Scientist: The target is a DUF4287 domain-containing protein from Actinomycetes: MSFQAYLDNIETKTGRTPRQLIDEATEQGFDEKTKAGEILTWLSDAYGLGKGHGMAIVHVLKNGDRVGTEPEPLWLDGKASKPGR
The starting nanobody, numbered sequentially along its chain, is: QVQLAETGGGLVQPGGARTLSCAASESSFIMLYMGWYRQAPGKPRELVAEIEGKGSVWYGDSLKGRFTISRDNAANTVNLQMNNLAPEDTALYYCNALFTLNREMFDYWGQGTQVTVSS

A model of the two together, with the target as the first chain:
């Protein structure tokens, strides 16, 4: 399963895009230095996300929209708005 | 294919200490998280400790202060230092990890290593 599929499944489970979740996390005061456990607890309590899906959000919050050195960015703005449909 | 190998289990006296190690077979993956769960007979599996790719850690509620998780610089091995062990720590300890490579996600479990604290 791809990283993008994790993000798409998060939207299915929560009704929120990955960008919306990142924005909400930032409003909580979370940033790239926040312990992952705090962010995961919030995602679980507020949205029922499991650890695997929650860590996909944590990765994007801490590292941005890339996975390693991969050239293609992750899509954060919802499944319906993906470019090149 | 990534494999997780747990080592360090065995019999220990009450009050004793042990270090468990979990090694991934590949070092080219980006680690999202890696850590330890345990399961005692007749009980549900429970979180012990986890470390994530940027190095922050968190622990199961009842285990904080006695157990410490750390990561080797090579980034493919994590260690669980267990101190002041008691009979209630007797369990099968599982390594679990989530990795990514080339935008693919890999969720793996080890076969487990037994820690037995004599009563």
């Amino acid at each position: 399963m791809s990283f993008q599929a994790y993000l798409d499944n998060i939207e299915t489970k929560t009704g929120r895009t990955p960008r919306q979740l990142i924005d909400e996390a930032t409003e909580q005061g979370f940033d790239e230095k926040t312990k992952a456990g705090e962010i995961l607890t919030w995602l679980s309590d507020a949205y029922g996300l499991g650890k695997g899906h929650g860590m996909a959000i944590v990765h994007v919050l801490k590292n941005g929209d890339r996975v390693g050195t991969e050239p293609e960015p992750l899509w954060l703005d919802g499944k319906a708005s993906k470019p090149g449909r | 294919q990534v494999q997780l190998a747990e080592t360090g289990g065995g019999l220990v006296q009450p009050g004793g200490a042990r270090t468990l190690s979990c090694a991934a077979s590949e070092s080219s993956f980006i680690m999202l998280y890696m850590g330890w769960y345990r399961q005692a007979p007749g009980k549900p599996r429970e979180l012990v400790a986890e470390i994530e790719g940027k190095g922050s850690v968190w622990y199961g509620d009842s285990l904080k202060g006695r157990f410490t998780i750390s990561r080797d610089n090579a980034a493919n091995t994590v260690n669980l230092q267990m101190n002041n062990l008691a009979p209630e720590d007797t369990a099968l300890y599982y390594c679990n990890a989530l990795f990514t490579l080339n935008r693919e996600m890999f969720d793996y479990w080890g076969q487990g290593t037994q820690v037995t604290v004599s009563s």
Where do they meet?

Colleague: The nanobody covers the target's N-terminus, helical residues including Ala36, Lys51, Met55 and Lys62, and a loop around Val67. All structures and binding outcomes here are computed predictions, not measurements.

Scientist: What does E52F/T100I/E104Y do to the nanobody?

Colleague: Glu52 in CDR2 touches target Ala36 and Met55 and pairs with Lys62. In CDR3, Thr100 meets target Phe3 and Val67, and Glu104 meets Ser2. Predicted binding is improved, making this the baseline. Phe52 trades the salt bridge for target Gly37 and Leu40, Ile100 keeps its partners, and Tyr104 adds Met1. Greater nonpolar coverage probably helps, though no change is isolated.

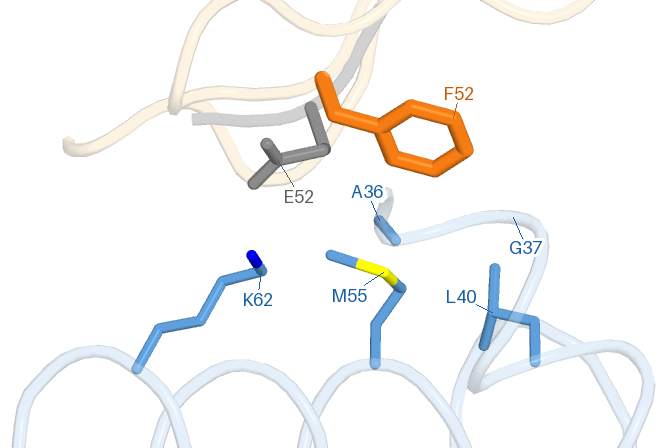
E52F beside target Ala36, Leu40, Met55 and Lys62, with the old side chain gray, the new orange and the target blue. Throughout, dashed lines are the polar contacts of just the one model drawn; the text counts only contacts that most of the models share.

Scientist: And L32K/N96R/R103Y?

Colleague: Leu32 in CDR1 rests against target Met55 and His59. In CDR3, Asn96 grazes target Lys51, while Arg103 meets Glu70 and bonds backbone to backbone with Phe3. This is expected to be a much weaker binder. Lys32 hydrogen-bonds to His59 but leaves Met55, and Tyr103 adds Val67 and Leu74. Arg96 brings positive charge against Lys51, which loses its bond to binder Tyr37, plausibly contributing.

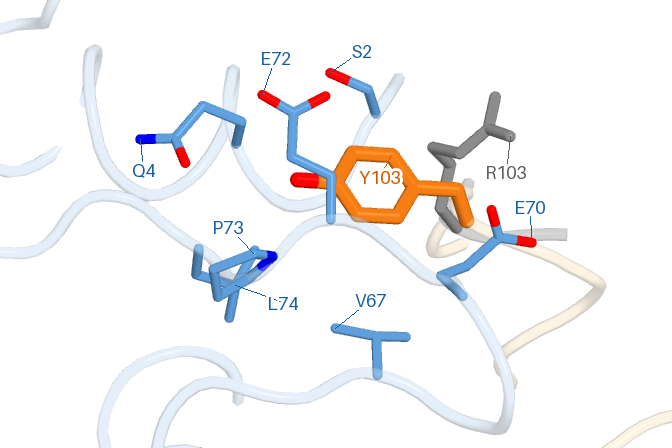
R103Y near target Val67, Glu70 and Leu74.

Scientist: What about L32I/Y104V?

Colleague: Leu32 covers target Met55 and His59, and Tyr104 covers Met1 and Ser2. Predicted binding falls sharply, and no reliable placement emerges. Either the earlier branching at 32 or the lost ring could matter.

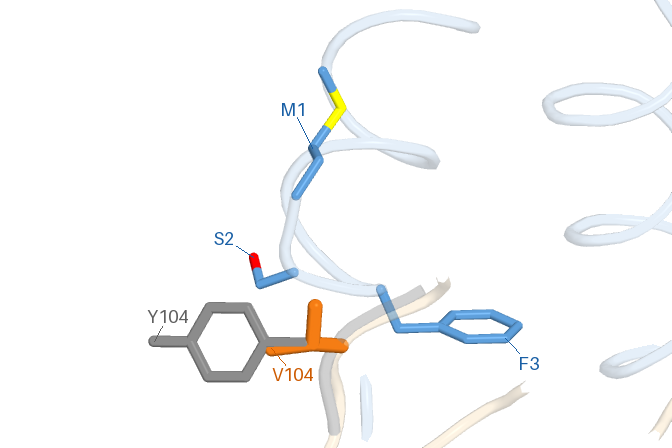
Y104V beside target Met1, Ser2 and Phe3.

Scientist: How does F52Y/K54T/Y104R fare?

Colleague: Phe52 sits among target Ala36, Gly37, Leu40 and Met55, Lys54 in CDR2 contacts Lys62 and hydrogen-bonds to Asn63, and Tyr104 covers Met1 and Ser2. The variant underperforms in silico. Tyr52 loses Gly37, Thr54 loses Asn63, and Arg104 only skims the N-terminus, so looser packing may be responsible.

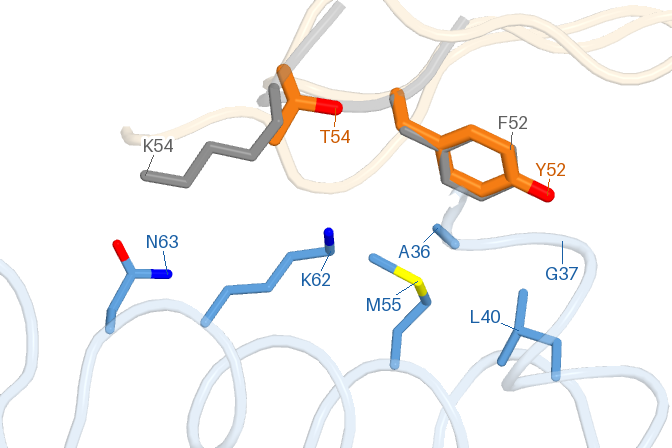
F52Y and K54T near target Gly37, Met55, Lys62 and Asn63.

Scientist: And E50K/S56I/L98V?

Colleague: In CDR2, Glu50 forms a salt bridge with target Lys51 and Ser56 touches Lys35. Leu98 in CDR3 meets target Met55. These changes are predicted to weaken binding greatly, leaving no dependable pose. Putting a like charge opposite Lys51 is a likely culprit.

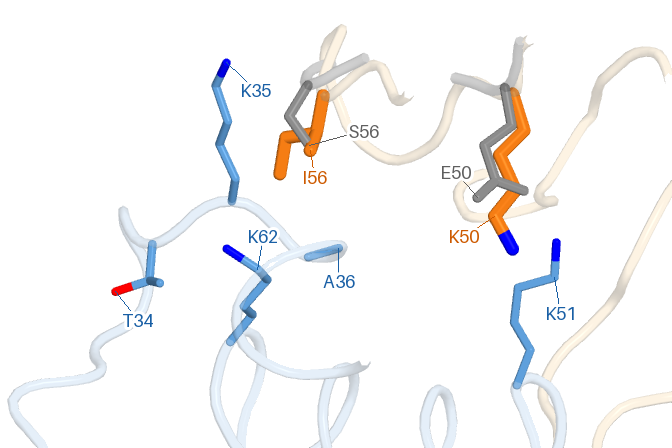
S56I and E50K overlaid on the earlier pose, near target Lys35 and Lys51.

Scientist: What happens with V57I/Y104V?

Colleague: Val57 in CDR2 has no steady partner, and Tyr104 lies against target Met1 and Ser2. Predicted binding is essentially unchanged, so the baseline stays. Ile57 remains uninvolved and Val104 makes only light contact. The ring seems dispensable, which points to L32I in the earlier pairing.

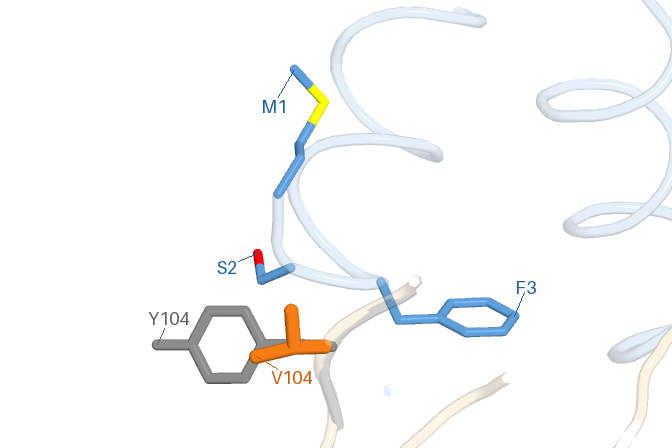
Y104V near target Met1 and Ser2.

Scientist: And K54Y/S56R/Y104K?

Colleague: Lys54 meets target Lys62 and Asn63, Ser56 meets Lys35, and Tyr104 meets Met1 and Ser2. The set is expected to reduce affinity greatly. Tyr54 spreads across target Met55, Val58, His59 and Lys62, but Lys104 makes little contact and Arg56 approaches Lys35. Repulsion there may outweigh the added packing.

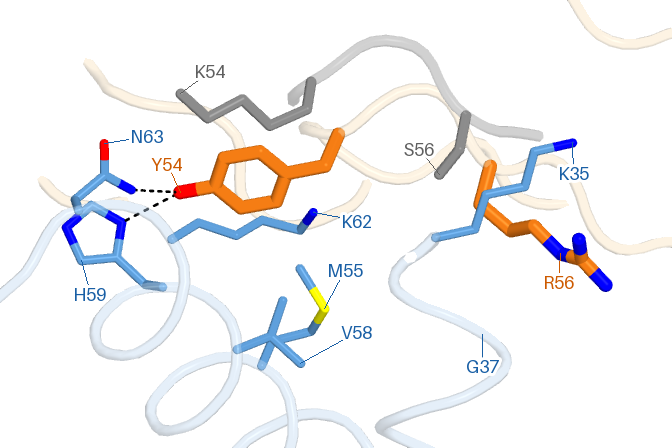
K54Y and S56R near target Lys35, His59 and Lys62.

Scientist: What about I30T/R103K?

Colleague: Ile30 in CDR1 brushes target Val67 and Gly68, while Arg103 meets Glu70 and Phe3's backbone. Predicted binding holds about level, and neither change is kept. Thr30 loses a marginal contact, and Lys103 preserves both interactions and the charge, probably explaining the tolerance.

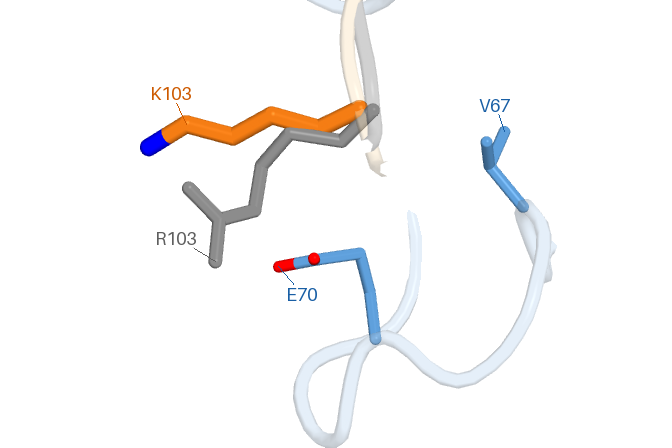
R103K beside target Val67 and Glu70.

Scientist: And F99V/N102G?

Colleague: Neither CDR3 residue steadily touches the target. The pair is predicted to strengthen binding and joins the baseline. Val99 still has no partner, Gly102 skims target Val67 and Glu70, and binder Ile100 now reaches His59. Perhaps the loop settles more easily, an indirect effect.

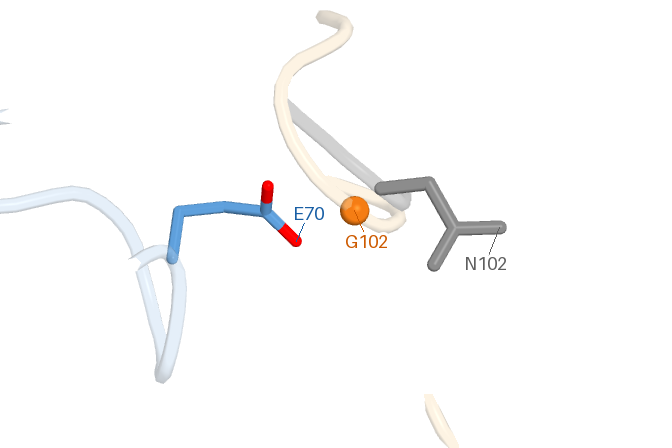
N102G near target Glu70.

Scientist: How about S56T/I100P/G102H?

Colleague: Ser56 touches target Lys35, Ile100 nestles among Phe3, His59 and Val67, and Gly102 grazes Val67 and Glu70. Predicted binding is heavily reduced, with no trustworthy pose. Adding proline while removing glycine could distort CDR3.

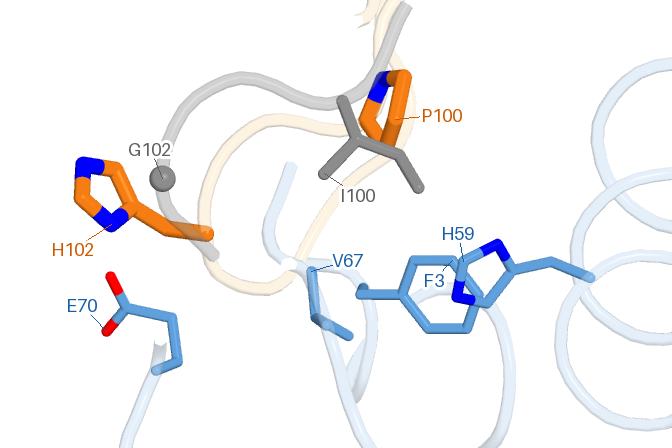
I100P and G102H overlaid on the earlier pose, near target Phe3, His59, Val67 and Glu70.

Scientist: And I30S/K54L?

Colleague: Ile30 now just brushes target Gly68, and Lys54 lies along Lys62. The variant underperforms badly in silico. Ser30 has no steady partner and Leu54 hardly reaches Lys62, but such small losses don't explain the drop.

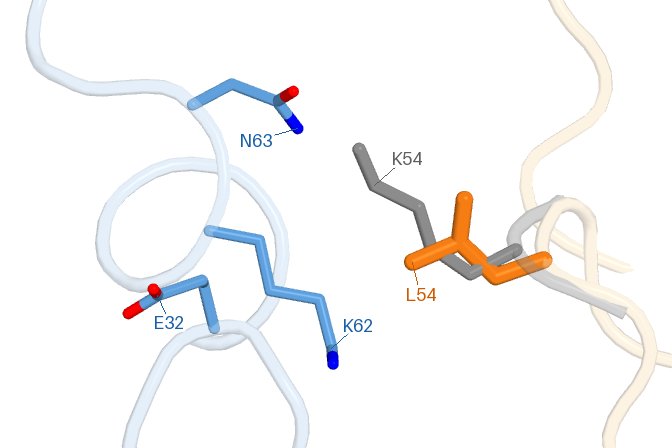
K54L near target Glu32, Lys62 and Asn63.

Scientist: What does F29L/L32P/W58T do?

Colleague: Phe29 in CDR1 has no steady contact, Leu32 covers target Met55 and His59, and Trp58 in CDR2 covers Gly37. A weaker binder is expected. Pro32 and Thr58 make only glancing contacts, binder Tyr33 leaves Met55, and binder Glu50 loses its salt bridge. Those losses apparently outweigh new hydrogen bonds elsewhere.

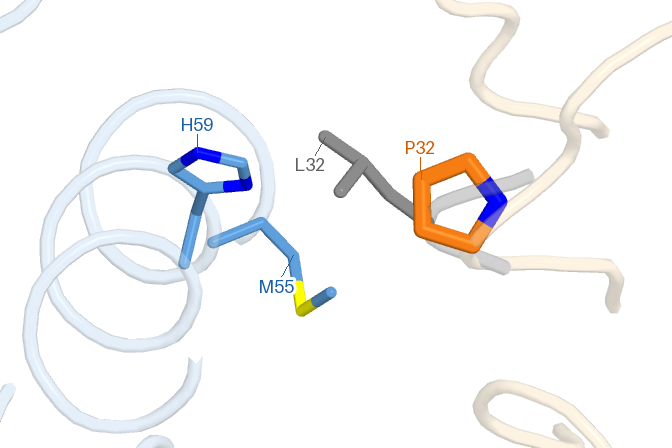
L32P beside target Met55 and His59.

Scientist: And L32G/R103T/M105F?

Colleague: Leu32 meets target Met55 and His59, and Arg103 meets Phe3 and Glu70. Met105 in CDR3 bonds to target Met1's backbone and rests against Phe3 and Tyr6. Predicted binding drops steeply, without a credible pose. Disturbing the helix and N-terminal contacts together may be too much.

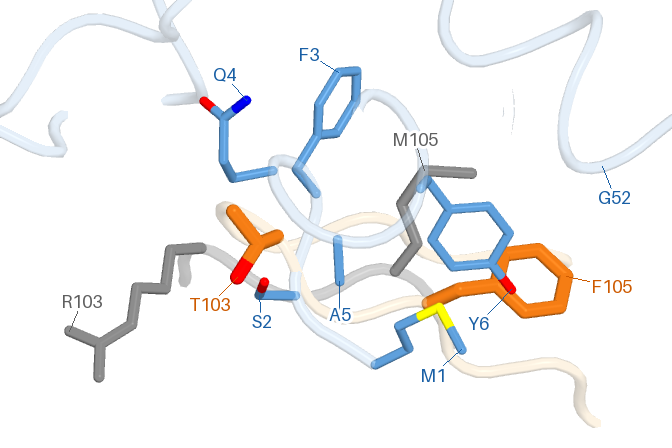
M105F and R103T overlaid on the earlier pose, near target Met1, Phe3 and Tyr6.

Scientist: What about K54N/G102S?

Colleague: Lys54 contacts target Lys62, and Gly102 skims Val67 and Glu70. This is expected to reduce affinity. Asn54 only grazes target Glu32, Thr34 and Lys62, while Ser102 keeps the same light contacts. Lost packing or loop flexibility could be the cause.

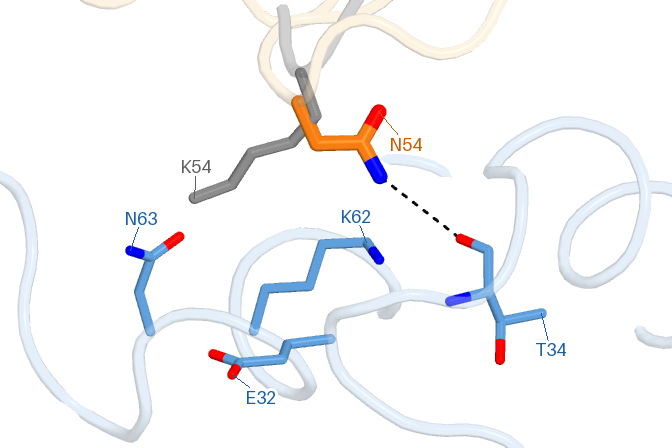
K54N near target Glu32, Thr34 and Lys62.

Scientist: And L32A/Y33L?

Colleague: Both CDR1 residues touch target Met55, with Leu32 also meeting His59 and Tyr33 meeting Lys51. Predicted binding is much reduced. Ala32 scarcely reaches Met55, Leu33 leaves Lys51, and binder Phe52 leaves Leu40. The smaller side chains probably underfill this central patch.

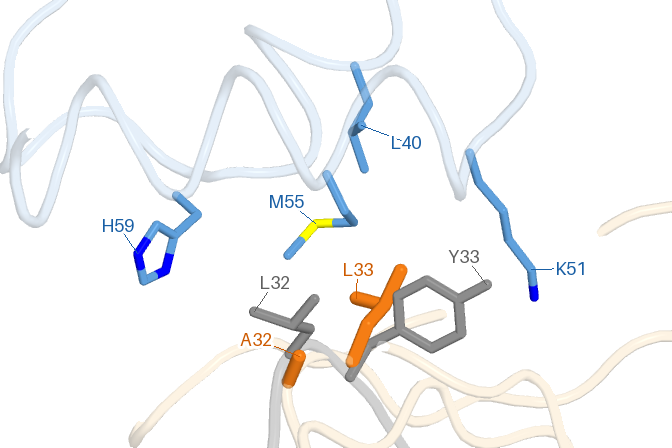
Y33L and L32A near target Lys51, Met55 and His59.

Scientist: How does S56Q/R103V compare?

Colleague: Ser56 touches target Lys35, and Arg103 meets Phe3 and Glu70. A far weaker binder is expected. Gln56 gains a hydrogen bond to target Ala36's backbone and Val103 keeps both partners, though binder Lys54 leaves Lys62. Losing the positive charge near Glu70 may matter.

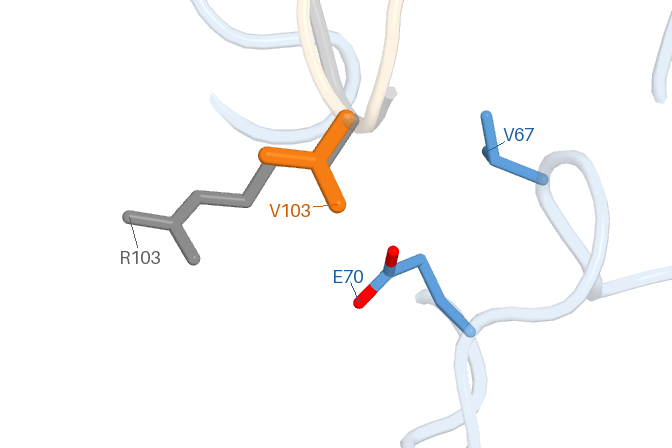
R103V beside target Val67 and Glu70.

Scientist: And K54F/Y104F?

Colleague: Lys54 rests on target Lys62, and Tyr104 on Met1 and Ser2. The variant underperforms in silico. Phe54 adds target Val58 and Phe104 keeps its partners, so the contacts offer no explanation.

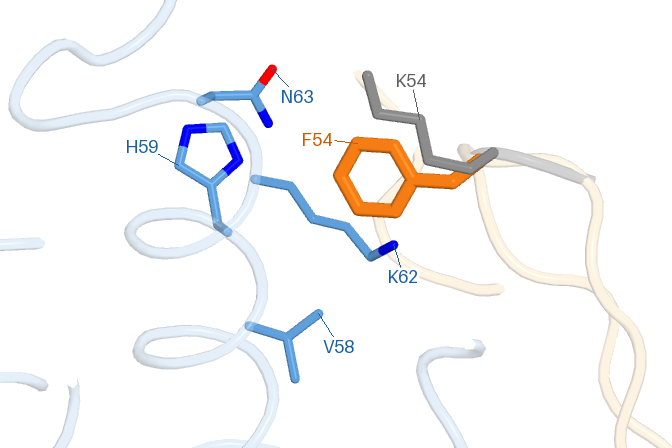
K54F near target Val58 and Lys62.

Scientist: What about K54G/S56E/F106E?

Colleague: Lys54 meets target Lys62, Ser56 meets Lys35, and Phe106 in CDR3 has no steady partner. Predicted binding is about the same, so the baseline stands. Gly54 loses contact and Glu106 brushes target Met1. Glu56, beside positive Lys35, hydrogen-bonds to the backbone of Ala36 and Gly37, possibly compensating.

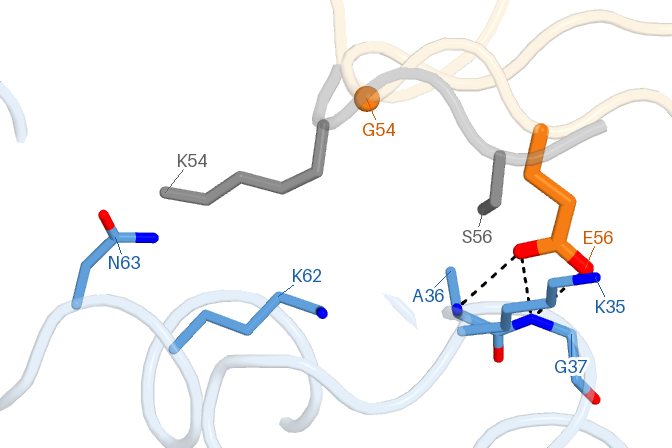
S56E and K54G near target Lys35, Ala36, Gly37 and Lys62.

Scientist: Which design comes out best?

Colleague: The one carrying E52F/F99V/T100I/N102G/E104Y. It is expected to be a much stronger binder than the start, with moderate confidence in the modelled interface: QVQLAETGGGLVQPGGARTLSCAASESSFIMLYMGWYRQAPGKPRELVAEIFGKGSVWYGDSLKGRFTISRDNAANTVNLQMNNLAPEDTALYYCNALVILGRYMFDYWGQGTQVTVSS

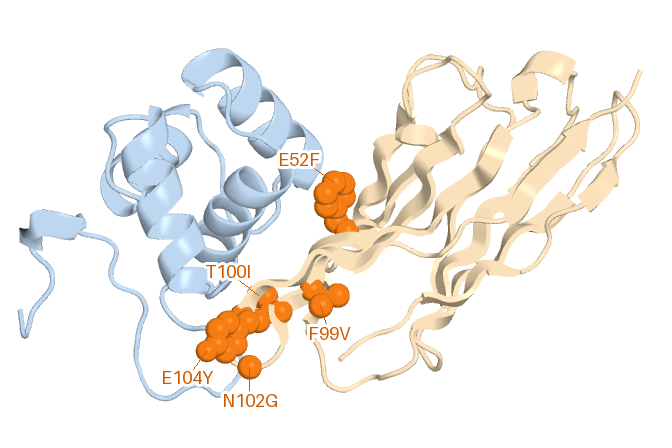
The final complex, with the target pale blue, the binder pale orange and changed side chains as orange spheres.

Scientist: So what does this target want from a binder?

Colleague: The predictions favor hydrophobic cover around target Met55 from binder Leu32, Tyr33, Phe52 and Leu98, with Ile100 bridging Phe3, His59 and Val67. Target Lys51 suits acidic Glu50 and hydrogen-bonding Tyr37. Binder positions 103 and 105 hold the N-terminus through backbone bonds, preferably with arginine or lysine at 103 near Glu70 and methionine at 105 against Phe3 and Tyr6. Val99 and Gly102 are favored together, while 57 and 104 allow some latitude.

They disfavor replacing Leu32, putting proline at 100, or placing positive charge beside target Lys35 or Lys51. Lys54 is safest kept, since its replacement breaks even only as glycine alongside Glu56 and Glu106. These preferences come from combined changes, so each position's share remains an inference.